Shaping a minibinder for a Panacea domain-containing protein

The starting design is a helical minibinder of 88 residues, modelled against a Panacea domain-containing protein from Lactobacillaceae.

Target sequence: MTMNQLAEHIIAVDNNNDVVITNLKLQKVMYFLLKYIIQNNDLKDAEDIYDLPFSVWRYGPVVESIYERYKVFGSTPIVESNEERKEYSQYNDEIIRLSKMDVFELVRQSHEEDFWKQNEFKISGWRSSIFYTLNDVGAEG

Starting binder sequence: MLLSRAELLEEGRRVYRELRRRGLSEERALAETFRHLMRYSTPPRAELPSEEPFFESQIKLEEAESREDVRLIAAVVREILAEARRRR

Here is the predicted structure of the unmutated complex.
Amino acid sequence: MTMNQLAEHIIAVDNNNDVVITNLKLQKVMYFLLKYIIQNNDLKDAEDIYDLPFSVWRYGPVVESIYERYKVFGSTPIVESNEERKEYSQYNDEIIRLSKMDVFELVRQSHEEDFWKQNEFKISGWRSSIFYTLNDVGAEG
Amino acid sequence: MLLSRAELLEEGRRVYRELRRRGLSEERALAETFRHLMRYSTPPRAELPSEEPFFESQIKLEEAESREDVRLIAAVVREILAEARRRR
Repeated sequence: MTMNQLAEHIIAVDNNNDVVITNLKLQKVMYFLLKYIIQNNDLKDAEDIYDLPFSVWRYGPVVESIYERYKVFGSTPIVESNEERKEYSQYNDEIIRLSKMDVFELVRQSHEEDFWKQNEFKISGWRSSIFYTLNDVGAEG
Repeated sequence: MLLSRAELLEEGRRVYRELRRRGLSEERALAETFRHLMRYSTPPRAELPSEEPFFESQIKLEEAESREDVRLIAAVVREILAEARRRR
């Protein structure tokens, strides 16, 4: 399992359910889905997925290489033809719930977390090289 | 919205096929087709800030009064992709 495969599954679920997903929303949905997985005692699943770390960016956590992969869409909805992955189907309801949330609310929630606040000052422009560990993603504060 | 779904599909197919013929990648052609079809949304979009266009543009799109139009046009673009993949 990989973070790229997680991103592809999220996009496929949203596309199949007529939910608009953009690059910014994708980053937030990946982050809060991974947090959900860890907090529901599925740490081993999260460890198997987390091959690319989130970084502290201006608008919350971002996996830089996945941002670059979908940058071609700019601000327009991501459209691609990947199939859903059966091994992730247990998370489909949470994916849809997160994807229907206001992206500003997701950004705001990520900004209220201790790890983001502690490292916000290290952002230069829009990005930083400060990475989240899984412990940082799963933290309750 | 100024066009019906059928009219959006017809116009979107024309634009997508032309962009592909000119050599744009599938992804770029889809993105540019979406941008083209947004010309028919109502009301007109507000001007985009210039400082960090990626995330600011995306936030503005999420806030636009035309969110229903965004969903419709995204669905049209998804259909265009599905049609293109079925024929190849």

Binder helix 2 lies along the target's Val72, Phe73 and the following loop. Helix 3 rests against the target's Leu24, Tyr59, Tyr67 and Phe104, while helix 4 runs past its Asp18, Val20 and Val79. All structures and binding effects here come from computation, not experiment.

Each round tests substitutions on the incumbent, the best design so far. Residues belong to the binder unless marked as the target's.

1. Would a variant with Glu27Pro, Leu30Glu and Ala74Lys outcompete the starting design? Glu27 lies against target Val72 and Phe73, Leu30 against target Val79, and Ala74 against target Pro77. No, it is predicted to lose heavily, and the model cannot place it reliably. Proline may disrupt helix 2, and the new charges may be unwelcome on nonpolar surfaces.

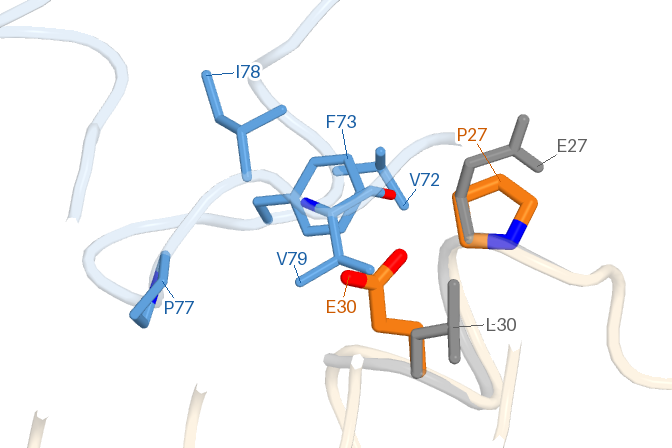
Glu27Pro and Leu30Glu, laid onto the earlier pose near target Val72, Phe73 and Val79, with old side chains gray, new ones orange and target residues blue. Only one of the repeated predictions is pictured each time, with dashes for its possible hydrogen bonds; some don't hold up in repeat predictions, and the text doesn't count them.

2. Should Phe54Asn, Ser57Gln and Leu61Gln be avoided? Phe54 meets target Asn23, Tyr67 and Gly74, while the other two graze target Ser75. Not necessarily; the set is predicted to be neutral, and the incumbent stays. Asn54 and Gln57 make no lasting contact, but Gln61 hydrogen-bonds to target Ser75, perhaps offsetting the lost ring.

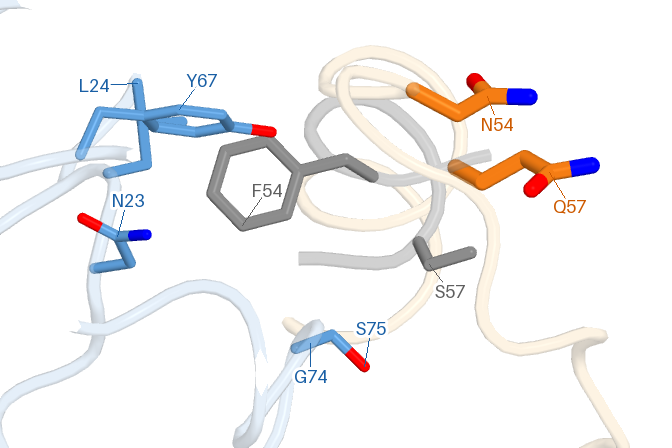
Phe54Asn and Ser57Gln near target Asn23, Tyr67, Gly74 and Ser75.

3. Is binding gained or reduced with Glu27Gly, Ser57Gly and Arg85Glu? Glu27 covers target Val72 and Phe73, Ser57 brushes target Ser75, and Arg85 hydrogen-bonds to target Ser81. Gained, in the prediction, and this becomes the incumbent. The glycines hardly reach the target, Glu85 rests on target Ser81, and Arg78 adds a hydrogen bond to the target's Asn15 backbone. Removing a charge from a nonpolar patch may help, though no substitution is tested alone.

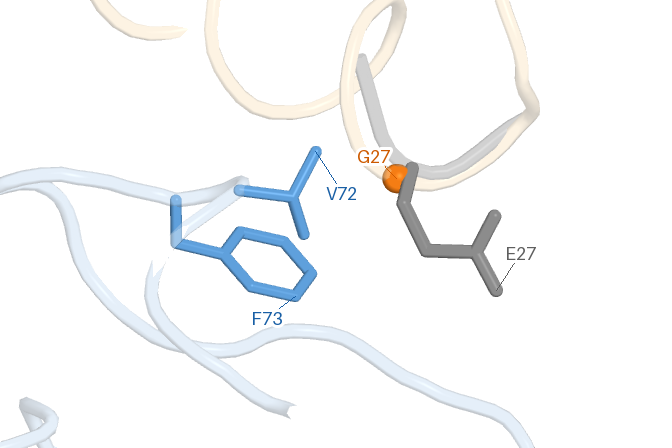
Glu27Gly beside target Val72 and Phe73.

4. Suppose Leu30His and Glu62Asp were present. Would this become a poorer binder? Leu30 sits on target Val79, and Glu62 forms a salt bridge with target Lys25 and touches target Val103. Yes, a much poorer one by prediction, with no dependable pose. Aspartate may be too short for the bridge. As in round 1, a polar replacement for Leu30 also accompanies the collapse, suggesting that target Val79 prefers a hydrophobic partner.

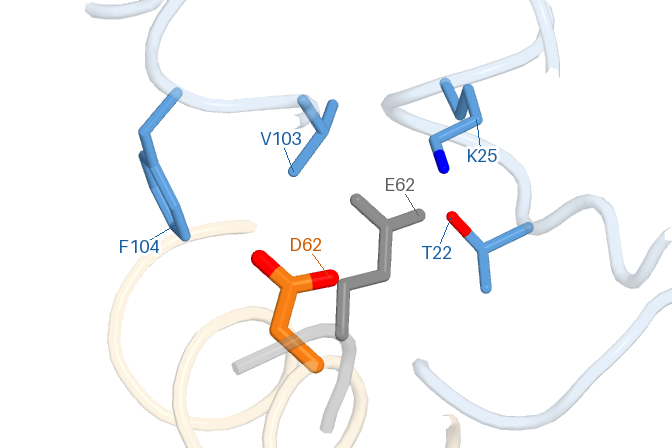
Glu62Asp near target Lys25, Val103 and Phe104.

5. Would a variant with Phe55Met and Arg71Tyr outcompete the incumbent? Phe55 nestles against target Leu24 and Tyr59, and Arg71 pairs with target Asp18 and touches target Val20. No, it is expected to lose. Met55 keeps those neighbours and adds target Trp126, but Tyr71 retains only target Val20. The missing salt bridge is a likely cost, and flexible methionine may fit less snugly than a ring.

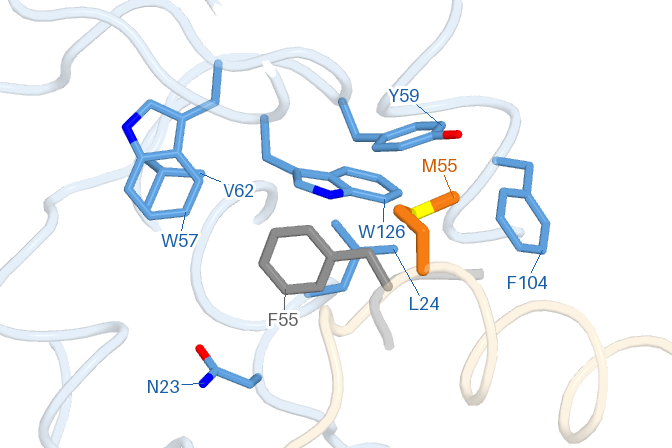
Phe55Met among target Leu24, Tyr59 and Trp126.

6. Should Ala31Val and Glu52Asp be avoided? Ala31 touches target Phe73, while Glu52 hydrogen-bonds to target Tyr67 and pairs with target Arg127. Yes, predicted binding drops sharply. Val31 still meets target Phe73, Asp52 shifts to target Tyr59 and Trp126, and Arg71 loses its bridge to target Asp18. Branched valine may crowd a close fit, and the shorter acid may not reach its former partners.

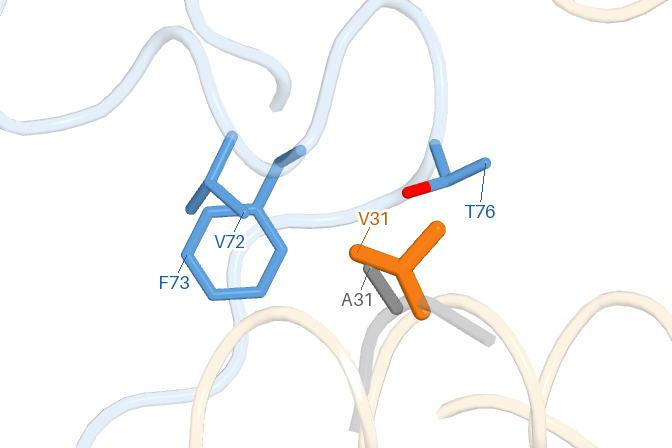
Ala31Val beside target Val72, Phe73 and Thr76.

7. Is binding gained or reduced with Pro49Tyr, Phe54Tyr and Leu81Phe? Pro49 skims target Ser75, Phe54 meets target Tyr67 and Gly74, and Leu81 spans target Val79 to Ser81. Neither; predicted binding is about unchanged, so the incumbent stays. Tyr49 reaches target Thr76 and Ser50 hydrogen-bonds to target Ser75. However, Tyr54 only grazes target Trp126 and Phe81 leaves target Ser81, so gains and losses may cancel.

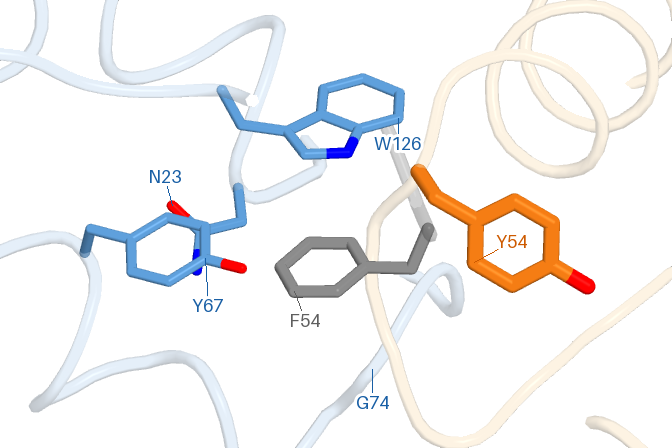
Phe54Tyr near target Tyr67, Gly74 and Trp126.

8. Suppose Leu61Lys and Glu63Asp were present. Would binding suffer? Leu61 lightly touches target Thr22 and Ser75 to Pro77, while Glu63 has no stable partner. Yes, the predicted loss is large. Neither new residue holds onto the target, and Gln58 stops resting on target Thr22. These small contact changes do not explain so large a drop.

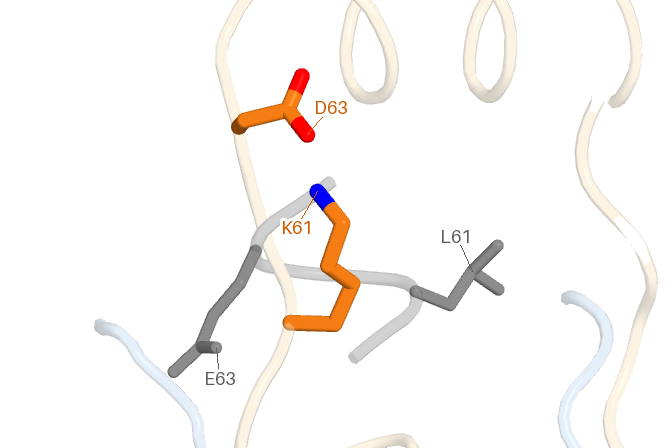
Leu61Lys and Glu63Asp, with the old binder laid onto the new pose and no target residue close enough to draw.

9. Would a variant with Gln58Ala and Glu63Arg outcompete the incumbent? Gln58 lies against target Thr22, Leu24 and Ser75 and hydrogen-bonds to the target's Leu24 backbone; Glu63 remains unpaired. Yes, it is predicted to win, and it takes over. Ala58 still touches target Thr22 and Leu24. Arg63 bridges to target Asp102 and lies on target Phe104, while Glu62 gains a hydrogen bond to the target's Val103 backbone. Complementary charge and a less crowded helix face could both contribute.

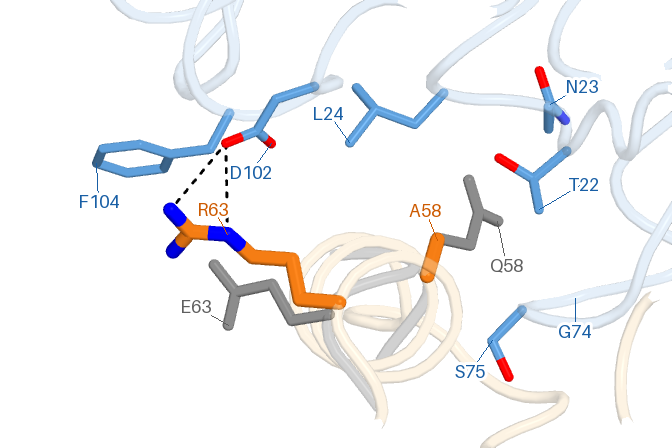
Gln58Ala and Glu63Arg with target Thr22, Leu24, Asp102 and Phe104.

10. Should Phe34Leu, Arg63Lys and Arg78Met be avoided? Phe34 covers target Thr76 and Pro77, and Arg63 meets target Asp102 and Phe104. Arg78 pairs with target Asp18 and contacts target Asn15 and Val79. Yes, modelled binding falls steeply. Leu34 keeps the same neighbours, Lys63 keeps its bridge but leaves target Phe104, and Met78 loses the bridge and a hydrogen bond to the target's Asn15 backbone. Arginine's flat, charged tip may matter at both sites.

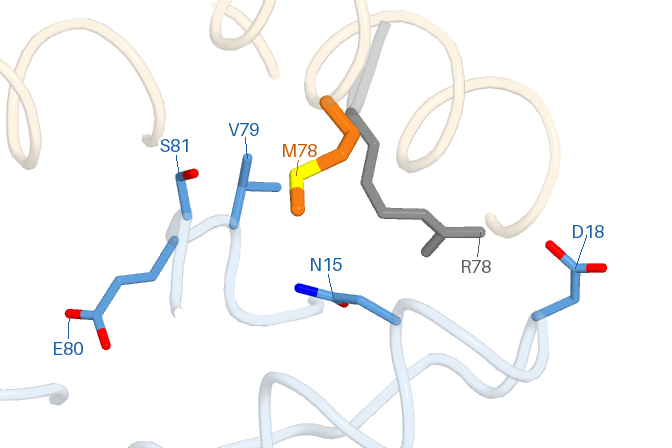
Arg78Met near target Asn15, Asp18 and Val79.

11. Is binding gained or reduced with Arg45Val and Pro53Asn? Arg45, in a loop, has no regular target contact, and Pro53 leans on target Trp126. Gained, according to the model, and both are carried forward. Val45 stays clear of the target and Asn53 just brushes target Ser75, but Glu51 takes over from Glu52 in hydrogen-bonding to target Tyr67. The benefit may be indirect, with the start of helix 3 settling differently once proline is gone.

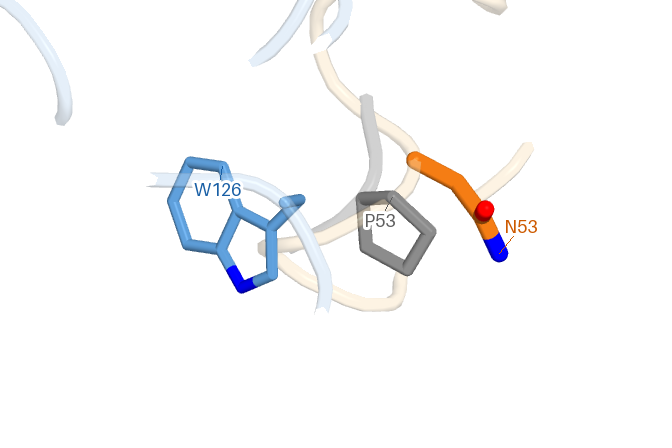
Pro53Asn near target Trp126.

12. Suppose Ala58Gln and Arg78Ser were present. Would this become a poorer binder? Ala58 fits against target Thr22 and Leu24, while Arg78 bridges to target Asp18 and touches target Asn15 and Val79. Yes, far poorer in the prediction. Gln58 hydrogen-bonds to target Thr22 and nearby backbone, but Ser78 scarcely reaches target Val79 and Glu51 leaves target Tyr67. The new hydrogen bonds apparently cannot repay the lost salt bridge or the added bulk.

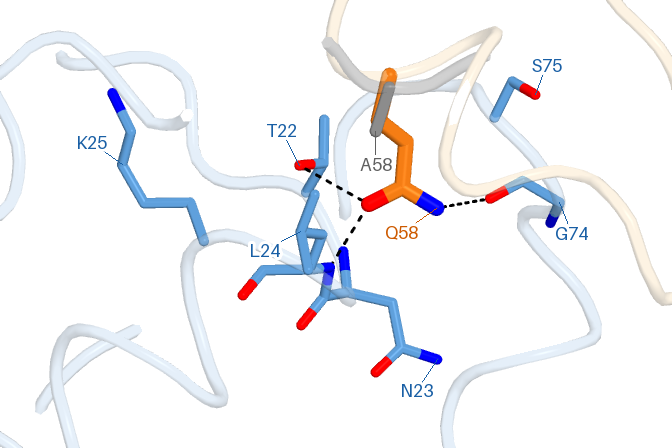
Ala58Gln among target Thr22, Asn23, Leu24 and Gly74.

13. Would a variant with Phe34Tyr, Glu51Leu and Phe55Tyr outcompete the incumbent? Phe34 covers target Thr76 and Pro77. Glu51 hydrogen-bonds to target Tyr67 and pairs with target Lys71 and Arg127. Phe55 fills a pocket that includes target Leu24, Trp57, Tyr59, Val62 and Tyr67. No, it is expected to lose by a wide margin. Tyr34 keeps its neighbours, Leu51 touches only target Gly74, and Tyr55 shifts from target Trp57, Val62 and Tyr67 toward target Val107. Leucine cannot make the polar links, and the pocket may not accommodate a hydroxyl.

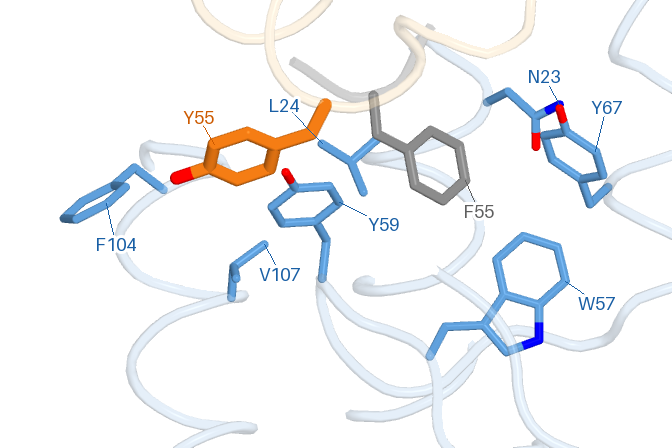
Phe55Tyr with target Leu24, Trp57, Tyr59, Tyr67 and Val107.

14. Should Phe54Leu and Glu56Ala be avoided? Phe54 rests on target Gly74 and hydrogen-bonds through its backbone to target Ser75; Glu56 grazes target Tyr59. Yes, computed binding drops greatly. Both positions keep their contacts, and Leu54 adds target Tyr67. Yet Glu51 loses that tyrosine, and Arg35 loses its hydrogen bond to the target's Phe73 backbone. A shift in seating may be responsible, since round 2 tolerates removing the same ring.

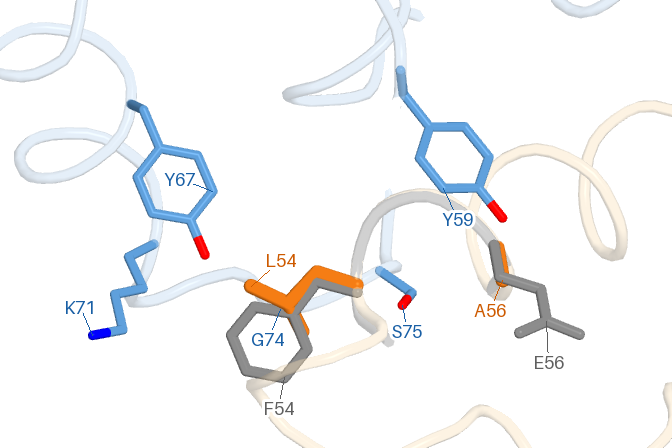
Phe54Leu and Glu56Ala near target Tyr59, Tyr67, Gly74 and Ser75.

15. Is binding gained or reduced with Arg28Gln and Glu56Asn? Arg28 lies against target Val72, and Glu56 has only glancing contact with target Tyr59. Reduced, the model predicts. Gln28 stays on target Val72 and Asn56 hydrogen-bonds to target Tyr59, so the local contacts offer no explanation. The same Arg35 and Glu51 hydrogen bonds disappear, again suggesting an indirect effect.

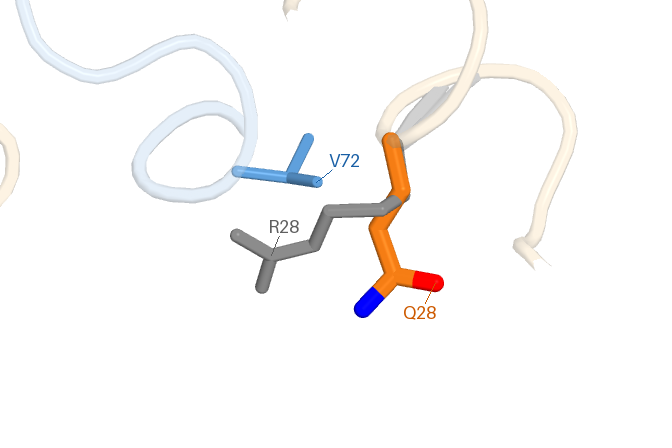
Arg28Gln beside target Val72.

16. Suppose Glu52Gln, Phe54Tyr and Leu81Asn were present. Would binding suffer? Glu52 touches target Trp126, Phe54 meets target Gly74 and Ser75, and Leu81 lies across target Val79 to Ser81. Yes, predicted binding is weaker. Gln52 draws back from target Trp126, Tyr54 adds target Lys71, and Asn81 trades contact with target Glu80 for a hydrogen bond to target Ser81. The Arg35 and Glu51 hydrogen bonds vanish again. Round 7 tolerates Tyr54 alongside a hydrophobic residue at 81, so lost nonpolar coverage there is one suspect.

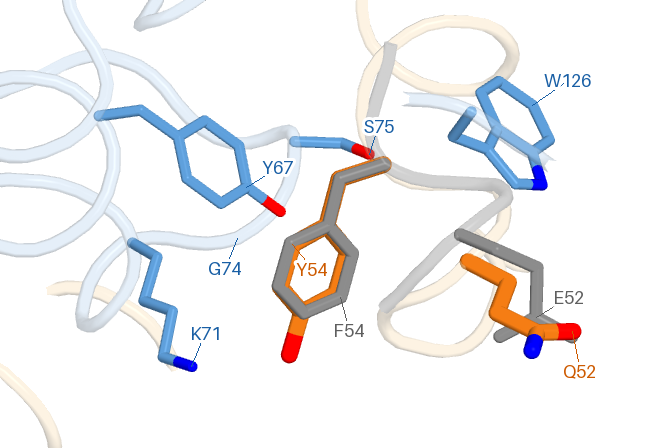
Phe54Tyr and Glu52Gln near target Tyr67, Lys71, Gly74 and Trp126.

The best design overall comes from round 11 and carries Glu27Gly, Arg45Val, Pro53Asn, Ser57Gly, Gln58Ala, Glu63Arg and Arg85Glu. It is predicted to bind far better than the starting design, with a confidently modelled interface.

Final binder sequence: MLLSRAELLEEGRRVYRELRRRGLSEGRALAETFRHLMRYSTPPVAELPSEENFFEGAIKLERAESREDVRLIAAVVREILAEAERRR

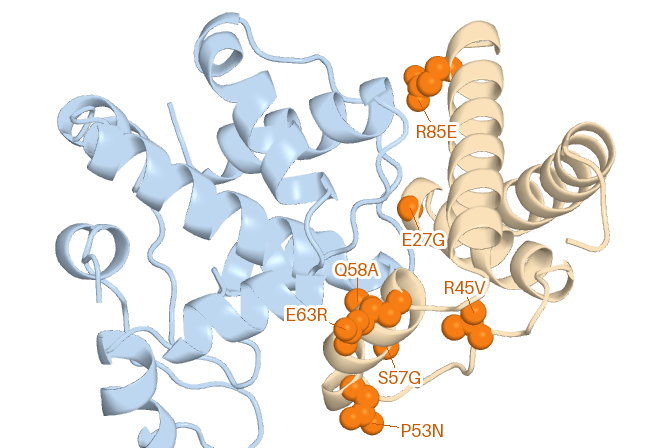
The final complex, with the target pale blue, the binder pale orange and side chains that differ from the start as orange spheres.

What does this target want? Because substitutions come in groups, preferences at single positions remain inferences. The predictions favor a hydrophobic centre: Phe55 in the pocket around target Leu24 and Tyr59, with Ile59 and a small Ala58 alongside. On the target's stretch from Phe73 to Val79, they favor small Ala31 and Ala74, aromatic Phe34, and hydrophobic Leu30 and Leu81.

Around these, they favor long, complementary charges: Arg71 and Arg78 for target Asp18, Arg63 for target Asp102 and Phe104, Glu62 for target Lys25, and Glu51 for target Lys71 and Arg127. The hydrogen bonds from Glu51 to target Tyr67 and from Arg35 to the target's Phe73 backbone also appear worth preserving.

The predictions argue against polar residues at position 30, shortened acids at 52 and 62, neutral replacements for Arg71 or Arg78, and methionine or tyrosine at 55. Even a conservative substitution that keeps its own contacts can coincide with losses elsewhere, so each needs judging across the whole interface.